# Workshop: What Makes an Antibody Fit a DUF5666 Domain?

The target is a DUF5666 domain-containing protein from Inquilinus, and the sequence shown may be only one domain of it. The binder is an antibody Fv, made of one heavy-chain and one light-chain variable domain.

Target sequence: MAQAPVVVAQAPATTVYVPARPMLTEKSGLIDFVLTDGSGRPEGAILRDKTLIRFSPSLAAAMDPDRSRLAPGRPLVVRGTVTGGRKSPALEAVEMGTDIYSMVTLGY

Starting design, the first "best design so far": VH: QVQLVQSGAEVKKPGESLKISCKGSGYDFTRDIIGWVRQKPGKGLEWVGIIYPVDSDTRYSPSFQGLVTFSADKSSSTAYLQWSSLQASDTAIYYCARTMAFDGKLVMYVWGQGTTVTVSS VL: QSVLTQPPSASGTPGQRVTISCSGGSSNIGSNNVNWYQQLPATAPKLLIYNNDFRPSGVSDRFSGSKSGTSASLAISGLQSVDEADYFCAASGSNGEEVLFGGGTKLTVL

Computed backbone of the complex, before any changes:
């Protein structure tokens, strides 16, 4: 990424911003447990390696309409943006599924 | 559900140029990396490199740097592999593959059928 | 030759369990996930196992993968004649976005 030369402590009067490739990371793992909101809708999962996956309830409903796939011990494959630090890794999912072939998204 | 269709077999002479294609369908072509793999007759798989169709960024295996060029056309959902001057040692089957990068580590999960390139005098 | 070392051949009889090894080093298998590809005669490779031990949909549960240290293993239980194929392990190397293939193992079902 060209982050360093684009943004400086005292930036030149004109900074040329060249959009970089979206910073999407793929992650897979077995679900340790599912996080729900106050109305019981899934909004995240913790994988067995302790990675936090956050997703909208709408994405969860699109991926798992019959509520059978987001459950402990089930596989999850995610494409998303990294939001956690090295010691507390987290992803905000934009795409997810039960395996590499069956991923869904609500759009980018 | 055929997602990658590659162009037909080619018979060429040394020194000729060639551009082969890999057309994606049934998915958002810009979402994935396209990987290229060579397999010489009777031999194993060799990684040629990757292209990111979203911005046409490329990464070549050191063994292929300067020998081939990747390109991609988002409007036609097609990736290309080309040589400016073929050699007999380029005789092989060339595969393209949809590729994900789990923490930068590549998985080629959907493969095209391959394009056979024969280079002989 | 290949940075990842596989036996060039393996064999078994129907119903047996067969394992195929893949040996590398700290900068590839030791630090990165291993994938396995199956290539049936005269066909394109197919993803069989990804990220060490994940099986994509459509792959029989007779196939399993494992990784320990700088080595990986593909196991095939209940061997069938349709398993006769070439099997390739693969992993990223130290340079990130790259793929290193093993030399391949030709599995024969006797």
């Amino acid at each position: 990424m060209a982050q360093a030369p684009v943004v400086v402590a005292q930036a030149p009067a004109t900074t040329v911003y060249v959009p970089a490739r979206p910073m999407l990371t793929e992650k897979s793992g077995l679900i340790d447990f599912v996080l729900t909101d106050g109305s019981g809708r899934p909004e995240g999962a913790i994988l067995r390696d302790k990675t936090l996956i956050r997703f909208s309830p709408s994405l969860a409903a699109a991926m798992d309409p019959d509520r059978s796939r987001l459950a402990p011990g089930r596989p999850l494959v995610v494409r998303g943006t990294v939001t956690g630090g090295r010691k507390s890794p987290a992803l905000e999912a934009v795409e997810m599924g039960t395996d590499i072939y069956s991923m869904v998204t609500l759009g980018y | 559900q055929v997602q990658l269709v590659q162009s037909g077999a080619e018979v060429k002479k040394p020194g000729e140029s060639l551009k082969i294609s890999c057309k994606g369908s049934g998915y958002d072509f810009t979402r994935d990396i396209i990987g290229w793999v060579r397999q010489k007759p009777g031999k194993g798989l060799e990684w040629v490199g990757i292209i990111y169709p979203v911005d046409s960024d490329t990464r070549y295996s050191p063994s292929f740097q300067g020998l081939v060029t990747f390109s991609a056309d988002k409007s036609s959902s097609t990736a290309y592999l080309q040589w400016s001057s073929l050699q007999a040692s380029d005789t092989a089957i060339y595969y393209c593959a949809r590729t994900m990068a789990f923490d930068g580590k590549l998985v080629m999960y959907v493969w095209g059928q391959g394009t056979t390139v024969t280079v002989s005098s | 030759q290949s940075v990842l070392t596989q036996p060039p051949s393996a064999s078994g009889t129907p119903g047996q369990r067969v394992t195929i090894s893949c040996s590398g080093g700290s900068s590839n298998i030791g630090s990165n996930n291993v994938n396995w590809y199956q290539q049936l005669p005269a066909t394109a490779p197919k993803l069989l196992i990804y990220n060490n031990d994940f099986r994509p949909s459509g792959v029989s549960d007779r196939f399993s993968g494992s990784k320990s240290g700088t080595s990986a293993s593909l196991a095939i239980s209940g061997l069938q004649s349709v398993d006769e194929a070439d099997y390739f392990c693969a992993a990223s190397g130290s340079n990130g976005e790259e793929v290193l293939f093993g030399g391949g193992t030709k599995l024969t079902v006797l």

Numbering runs sequentially along each chain. All structures and binding outcomes here come from a structure prediction model, not from laboratory measurement.

The site combines a strand surface, including target Glu26, Lys27, Ser28, Gly29, Arg79 and Glu95, with a loop running through target Asp99, Ile100, Tyr101 and Met103. It therefore offers charges of both signs beside a greasy patch. In the starting model, heavy-chain CDR-H3 covers much of this patch, heavy-chain Arg31 and Asp32 pair with target Glu95 and Arg79, and light-chain CDR-L2 lies along Ser28, Gly29 and Asp99.

## 1. Light-chain Asn51 to Lys, Phe54 to Met

Problem: Both residues sit in CDR-L2. Asn51 becomes a longer, positively charged side chain, and aromatic Phe54 becomes flexible Met. Does the pair help?

Solution: Predicted affinity is essentially unchanged, so the starting design stays the best design so far. Asn51 hydrogen-bonds to target Ser28; Lys51 keeps that bond and adds one to the Ser28 backbone. Phe54 rests against target Gly29 and Pro75, whereas Met54 makes only slight contact with Ser28 and Pro75. Light-chain Tyr50 also loses its hydrogen bond to the Ile100 backbone. Gains and losses may simply offset each other.

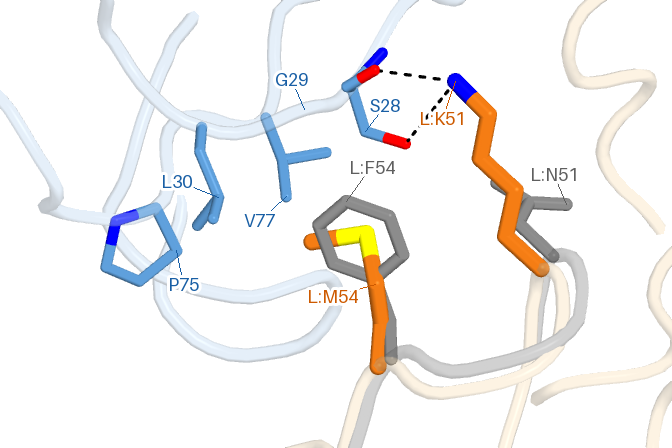
Close-up of light-chain Phe54 to Met and Asn51 to Lys near target Ser28, Gly29, Leu30, Pro75 and Val77, with the old side chains gray, the new ones orange and the target's residues blue. Throughout, dashed lines are the polar contacts of just the one model drawn; some don't hold up in repeat predictions, and the text doesn't count them.

## 2. Heavy-chain Met100 to Lys, Phe102 to Ile

Problem: Both positions are in CDR-H3. One mutation swaps a greasy side chain for a positive charge; the other trims an aromatic ring to a smaller aliphatic group. What happens?

Solution: The mutant scores above the starting design and becomes the best design so far. Met100 touches target Glu26, Ile100 and Met103. Lys100 stays against Glu26 and Ile100 and forms a salt bridge with Glu26, though it also lies near the like-charged Arg79. Ile102 keeps contact with Ser28 and Ile100 but gives up Glu26, Lys27 and Val77. The new charge pair plausibly outweighs the lost packing, but the two mutations are not separated.

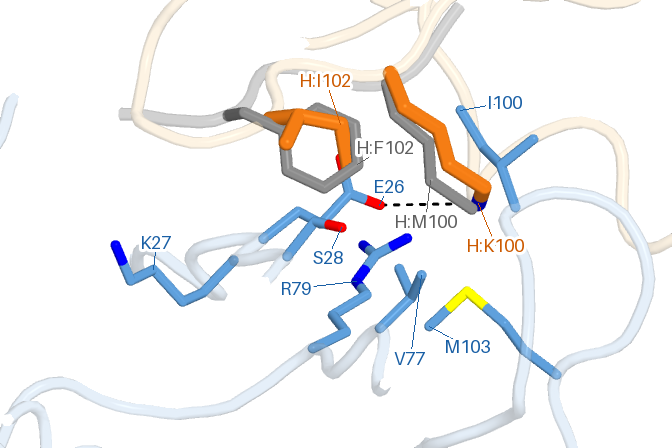
Close-up of heavy-chain Phe102 to Ile and Met100 to Lys near target Glu26, Lys27, Ser28, Val77, Arg79, Ile100 and Met103.

## 3. Heavy-chain Ala101 to Tyr, light-chain Tyr50 to His

Problem: Ala101 is a tiny residue in CDR-H3, and Tyr50 is a light-chain framework residue beside CDR-L2. Can the site take a large ring at one and a more polar ring at the other?

Solution: Predicted affinity is far lower, and the best design so far stands. The backbone at heavy-chain position 101 still hydrogen-bonds to target Glu26, and even gains a bond. Tyr50 lies against target Ile100, while His50 only grazes Ile100 and Ser28. The smaller, more polar His may suit greasy Ile100 less well, but the bulky Tyr101 could equally be to blame.

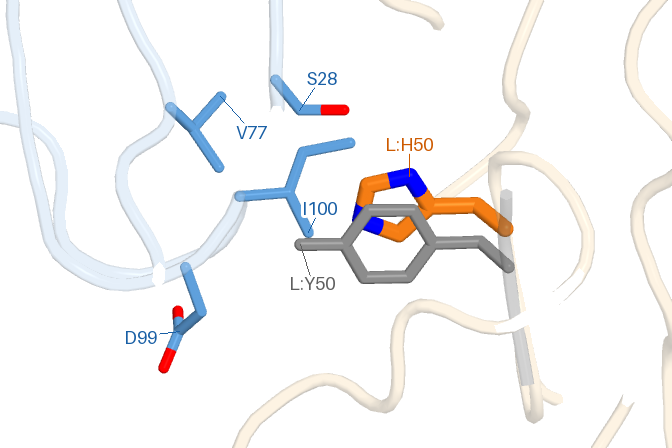
Close-up of light-chain Tyr50 to His near target Ser28, Val77, Asp99 and Ile100.

## 4. Heavy-chain Tyr109 to Phe, light-chain Phe54 to Met

Problem: Tyr109 in CDR-H3 loses only its hydroxyl, while Phe54 in CDR-L2 again becomes Met. Is this an improvement?

Solution: Yes, this mutant scores above its parent and is the new best design so far. Phe109 keeps all of Tyr109's contacts: packing against target Ile100 and Tyr101, and a backbone hydrogen bond to Tyr101. Met54 exchanges contact with Ser28 for Pro75 while holding on to Gly29 and Leu30. A less polar ring may sit more comfortably on this greasy loop, though the benefit cannot be assigned to either mutation.

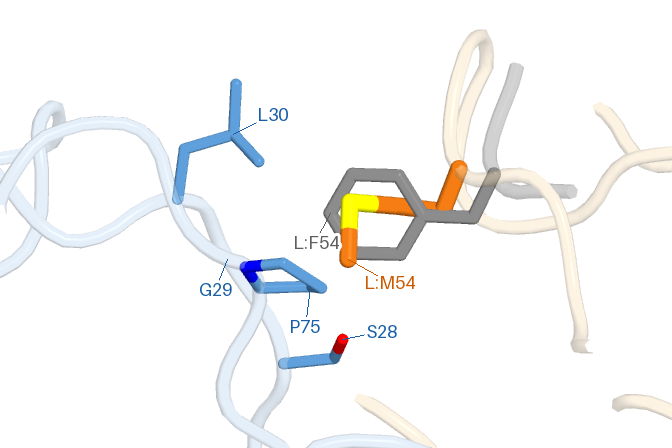
Close-up of light-chain Phe54 to Met near target Ser28, Gly29, Leu30 and Pro75.

## 5. Heavy-chain Tyr52 to Ile, light-chain Ser57 to Glu

Problem: Tyr52 is in CDR-H2 and Ser57 is in CDR-L2. One mutation removes an aromatic ring, and the other introduces a negative charge. Does the interface tolerate them?

Solution: The mutant falls far below the best design so far, which is kept. Tyr52 lies against target Arg21, but Ile52 has only a glancing contact with Met23. Ser57 makes two hydrogen bonds to target Asp99, one through its backbone; Glu57 loses both and just reaches Tyr101. The heavy-chain Asp57 salt bridge with Arg21 also disappears. A negative Glu is probably a poor neighbor for negative Asp99, although the Tyr52 mutation may contribute.

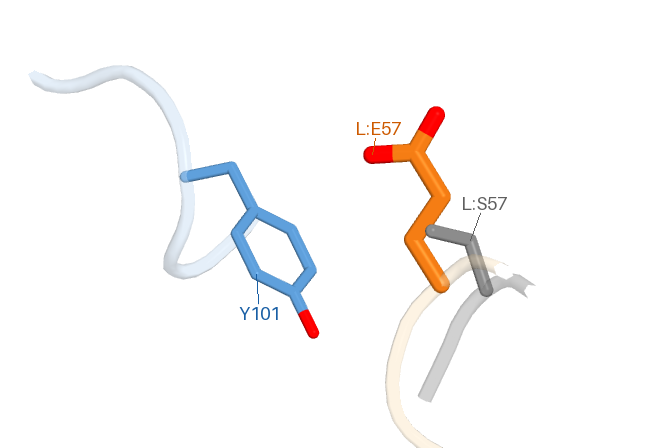
Close-up of light-chain Ser57 to Glu near target Tyr101, with the old binder laid onto the new pose.

## 6. Heavy-chain Lys100 to Met, Phe109 to Tyr

Problem: Both CDR-H3 residues return to their starting identities, while Ile102 and light-chain Met54 remain. Does the design still hold its level?

Solution: No, predicted affinity is lower, and the mutant is set aside. Lys100 has a salt bridge with target Glu26; Met100 lacks it, touching Met103 as well as Glu26 and Ile100. Tyr109 repeats the contacts of Phe109. The lost charge pair is a likely reason, but the reversal at 109 cannot be excluded.

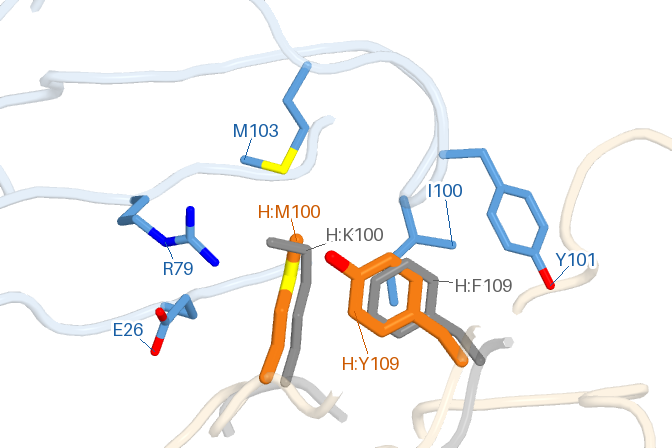
Close-up of heavy-chain Lys100 to Met and Phe109 to Tyr near target Glu26, Arg79, Ile100, Tyr101 and Met103.

## 7. Heavy-chain Arg31 to Lys, light-chain Asn51 to Pro

Problem: In CDR-H1, Arg31 changes to another positive residue. In CDR-L2, Asn51 changes to Pro, which has no polar side chain. Do these matter?

Solution: The mutant ranks level with the best design so far, which stays in place. Lys31 preserves the salt bridge with target Glu95 and the backbone hydrogen bond to Arg79, but loses Arg31's contacts with Tyr108. Pro51 loses the hydrogen bond to the Ser28 backbone and hardly meets that residue. Retaining the positive charge at 31 may help explain the steady result.

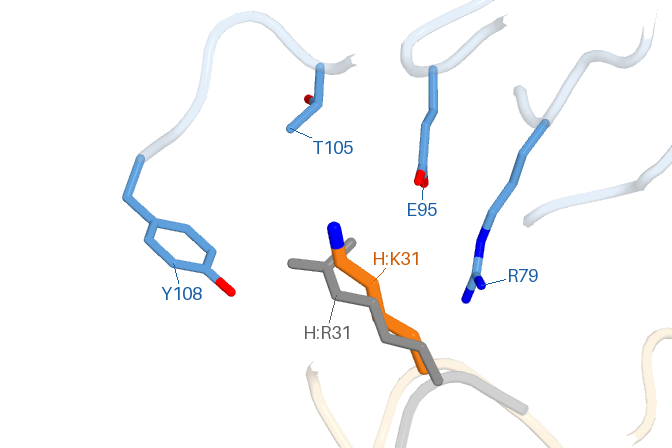
Close-up of heavy-chain Arg31 to Lys near target Arg79, Glu95, Thr105 and Tyr108.

## 8. Light-chain Tyr50 to Phe, Asn51 to Phe

Problem: Framework Tyr50 loses its hydroxyl, and neighboring Asn51 in CDR-L2 becomes aromatic. Does more greasy surface help here?

Solution: Predicted affinity drops sharply, so neither mutation is carried forward. Yet Phe50 keeps contact with target Ile100 and adds Val77, while Phe51 replaces a hydrogen bond to the Ser28 backbone with packing against Ser28. These contacts do not explain so large a fall, and the mutations are not tested apart.

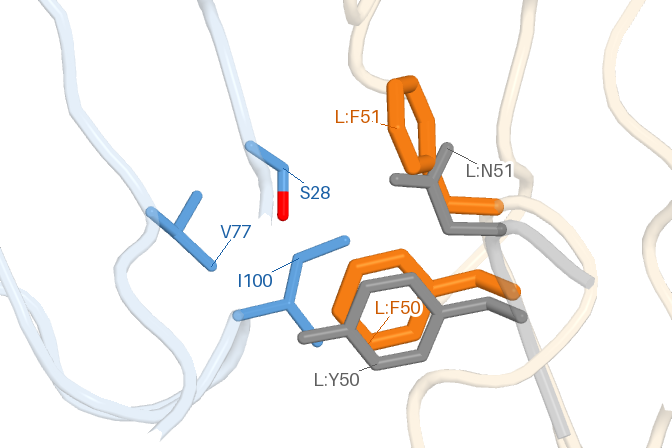
Close-up of light-chain Tyr50 to Phe and Asn51 to Phe near target Ser28, Val77 and Ile100.

## 9. Heavy-chain Tyr52 to Gln, light-chain Asn51 to Lys

Problem: Tyr52 in CDR-H2 becomes a polar, uncharged residue, and Asn51 in CDR-L2 becomes Lys once more. How does this pairing fare?

Solution: This mutant scores above its parent and becomes the best design so far. The binding pose shifts: Tyr52 leaves target Arg21, and Gln52 settles against Ala2 and Gln3. Lys51 keeps the hydrogen bond to the Ser28 backbone and gains a salt bridge with Asp49. Other Arg21 contacts are lost, including the heavy-chain Asp57 salt bridge. The new Lys51 charge pair may help compensate, but credit remains shared.

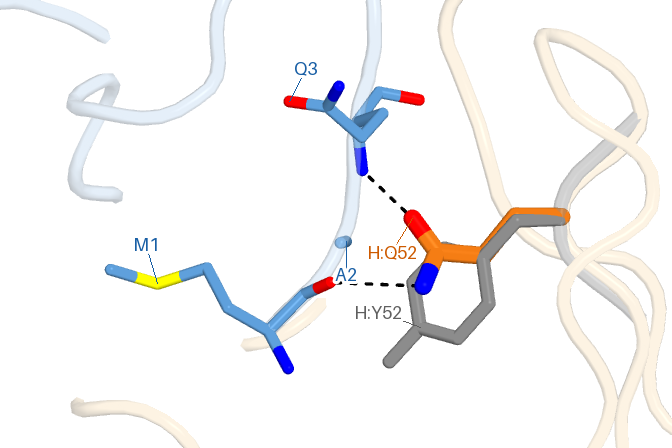
Close-up of heavy-chain Tyr52 to Gln near target Met1, Ala2 and Gln3, with the old binder laid onto the new pose.

## 10. Heavy-chain Arg31 to Asn, light-chain Met54 to Ser

Problem: Arg31 in CDR-H1 loses its charge, and Met54 in CDR-L2 becomes small and polar. Can the interface spare both side chains?

Solution: The mutant scores far below the best design so far, which is retained. Before the change, Arg31 pairs with target Glu95 and Met54 rests on Gly29. Afterward, the model gives no reliable placement, so new contacts cannot be read. Uncharged Asn cannot replace Arg31's salt bridge, a possible reason, though Ser54 may also contribute.

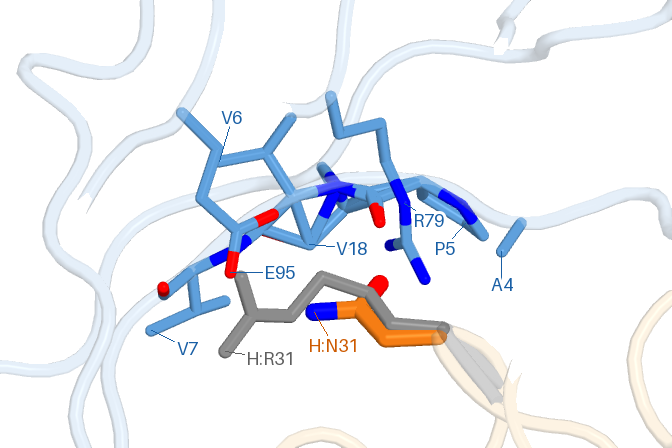
Close-up of heavy-chain Arg31 to Asn near target Ala4, Pro5, Val6, Val7, Val18, Arg79 and Glu95, with the variant laid onto the earlier design's pose.

## 11. Heavy-chain Asp55 to Ser, light-chain Lys51 to Arg

Problem: Asp55 in CDR-H2 loses its negative charge; Lys51 in CDR-L2 keeps its positive charge in a bulkier form. Is the exchange neutral?

Solution: It is not: predicted affinity is lower, and the parent remains the best design so far. Asp55 has only a marginal contact with target Gln3, and Ser55 has no lasting one. Arg51 retains both the Ser28 backbone hydrogen bond and the Asp49 salt bridge, with added packing on Ser28. The pose shifts, but the listed contacts do not account for the decline.

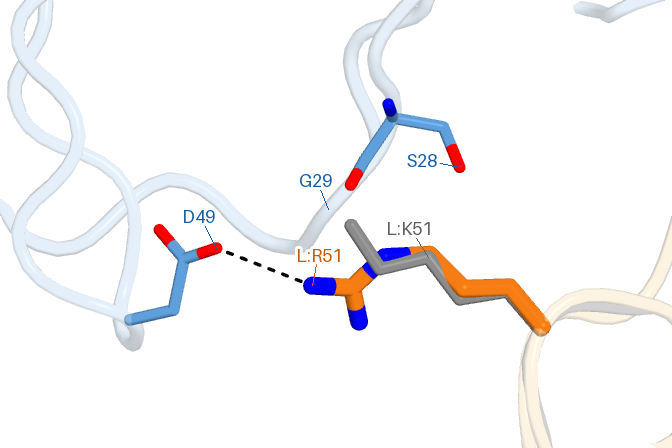
Close-up of light-chain Lys51 to Arg near target Ser28, Gly29 and Asp49, with the old binder laid onto the new pose.

## 12. Heavy-chain Gly26 to Asp, Val110 to Thr

Problem: Gly26 is in CDR-H1, away from the target, and Val110 is in CDR-H3. What follows from adding a charge at one and polarity at the other?

Solution: The result is a large predicted loss, and the best design so far is unchanged. Position 26 has no steady target contact before or after. Val110 packs against target Tyr101, but Thr110 does not, and the pose moves. More polar Thr may suit this contact less well; an indirect effect of Asp26 remains possible.

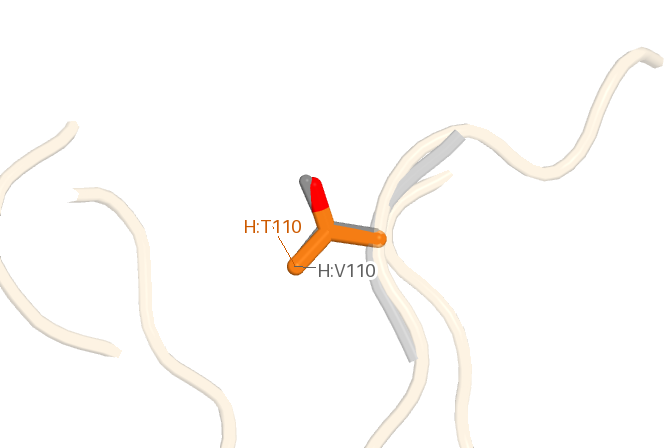
Close-up of heavy-chain Val110 to Thr, with the old binder laid onto the new pose and no target residue close enough to be drawn.

## 13. Heavy-chain Phe109 to Thr, light-chain Pro56 to Leu

Problem: Phe109 in CDR-H3 loses its ring, while Pro56 in CDR-L2 becomes a larger greasy residue. Can one balance the other?

Solution: Predicted affinity is far lower, so both mutations are dropped. Thr109 still touches target Ile100 and Tyr101 and gains a backbone hydrogen bond to Tyr101. Leu56 keeps Tyr101 and adds Ile100. The contact list therefore does not show the cause; Thr's smaller, more polar side chain is one possibility.

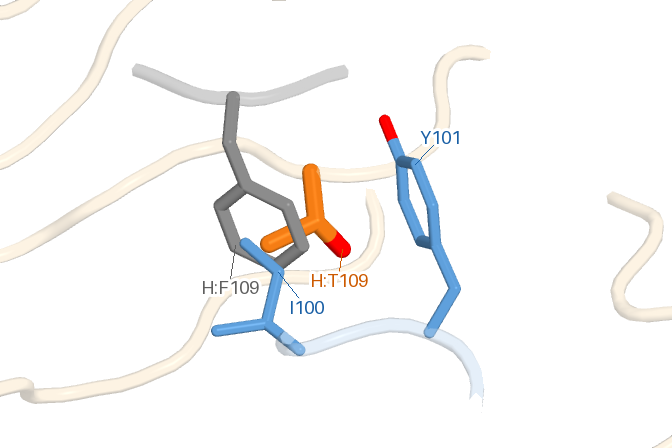
Close-up of heavy-chain Phe109 to Thr near target Ile100 and Tyr101.

## 14. Heavy-chain Arg31 to Asp, Phe109 to His

Problem: Arg31 in CDR-H1 reverses its charge, and Phe109 in CDR-H3 becomes a more polar ring. Does the site accept them?

Solution: The mutant lands far below the best design so far, which is kept. The parent has Arg31 paired with target Glu95 and Phe109 against Ile100 and Tyr101. No dependable pose emerges for the mutant, so its contacts stay unknown. Negative Asp would be expected to repel Glu95, but His109 may share responsibility.

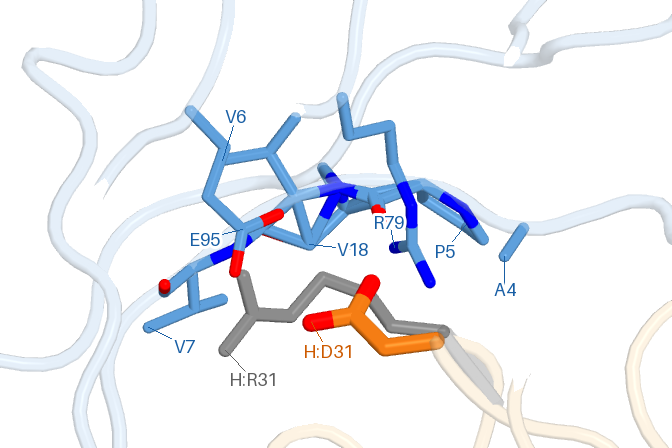
Close-up of heavy-chain Arg31 to Asp near target Ala4, Pro5, Val6, Val7, Val18, Arg79 and Glu95, with the variant laid onto the earlier design's pose.

## 15. Heavy-chain Asp55 to Gln, Phe109 to His

Problem: Asp55 in CDR-H2 becomes neutral, and Phe109 in CDR-H3 becomes His, this time with Arg31 intact. What does the model predict?

Solution: Predicted affinity is again far lower, and the parent stands. His109 still meets target Ile100 and Tyr101, while Gln55 trades a faint contact with Gln3 for one with Val7. The pose shifts, bringing heavy-chain Arg31 near like-charged Arg21. His is more polar than Phe, which may suit the greasy loop less well, but the effects of the two mutations remain entangled.

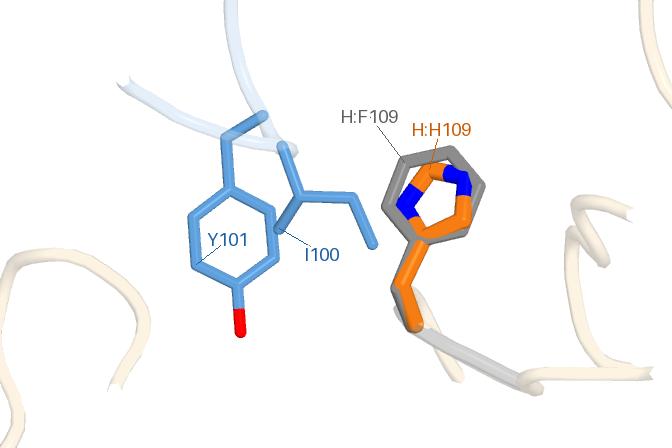
Close-up of heavy-chain Phe109 to His near target Ile100 and Tyr101, with the old binder laid onto the new pose.

## The overall best design

The mutant from trial 9 is the overall best, with predicted affinity far higher than the starting design. It carries heavy-chain Gln52, Lys100, Ile102 and Phe109, plus light-chain Lys51 and Met54. The model is confident in its interface.

Final design: VH: QVQLVQSGAEVKKPGESLKISCKGSGYDFTRDIIGWVRQKPGKGLEWVGIIQPVDSDTRYSPSFQGLVTFSADKSSSTAYLQWSSLQASDTAIYYCARTKAIDGKLVMFVWGQGTTVTVSS VL: QSVLTQPPSASGTPGQRVTISCSGGSSNIGSNNVNWYQQLPATAPKLLIYKNDMRPSGVSDRFSGSKSGTSASLAISGLQSVDEADYFCAASGSNGEEVLFGGGTKLTVL

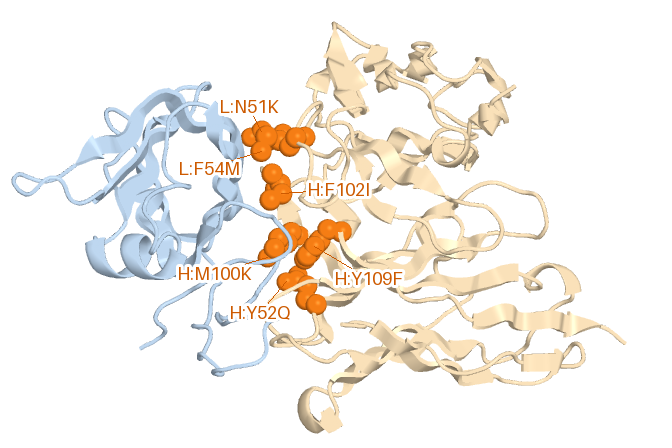
The whole final complex, with the target pale blue, the binder pale orange and the side chains that differ from the start shown as orange spheres.

## What this target wants from a binder

The predictions favor charges matched to their partners. At heavy-chain 31, a positive residue suits target Glu95: Arg and Lys rank alike, while mutants with Asn or Asp fall far behind. Heavy-chain Lys100 pairs with Glu26, and light-chain Lys51 can pair with Asp49. Heavy-chain Asp32 and Asp103 also form salt bridges, with target Arg79 and Lys27, but neither is tested by mutation.

Around target Ile100 and Tyr101, the predictions favor greasy contact from heavy-chain Phe109 and Val110. Light-chain Tyr50 is best kept, since the mutants with His or Phe there both score far lower. Light-chain Ser57, small and able to hydrogen-bond, suits Asp99.

The predictions advise against a negative charge at light-chain 57, loss of positive charge at heavy-chain 31, and Thr or His at heavy-chain 109. Extra contacts alone are no guarantee, as several poorly ranked mutants gain some. Because every mutant here combines two mutations, these lessons about single positions remain tentative.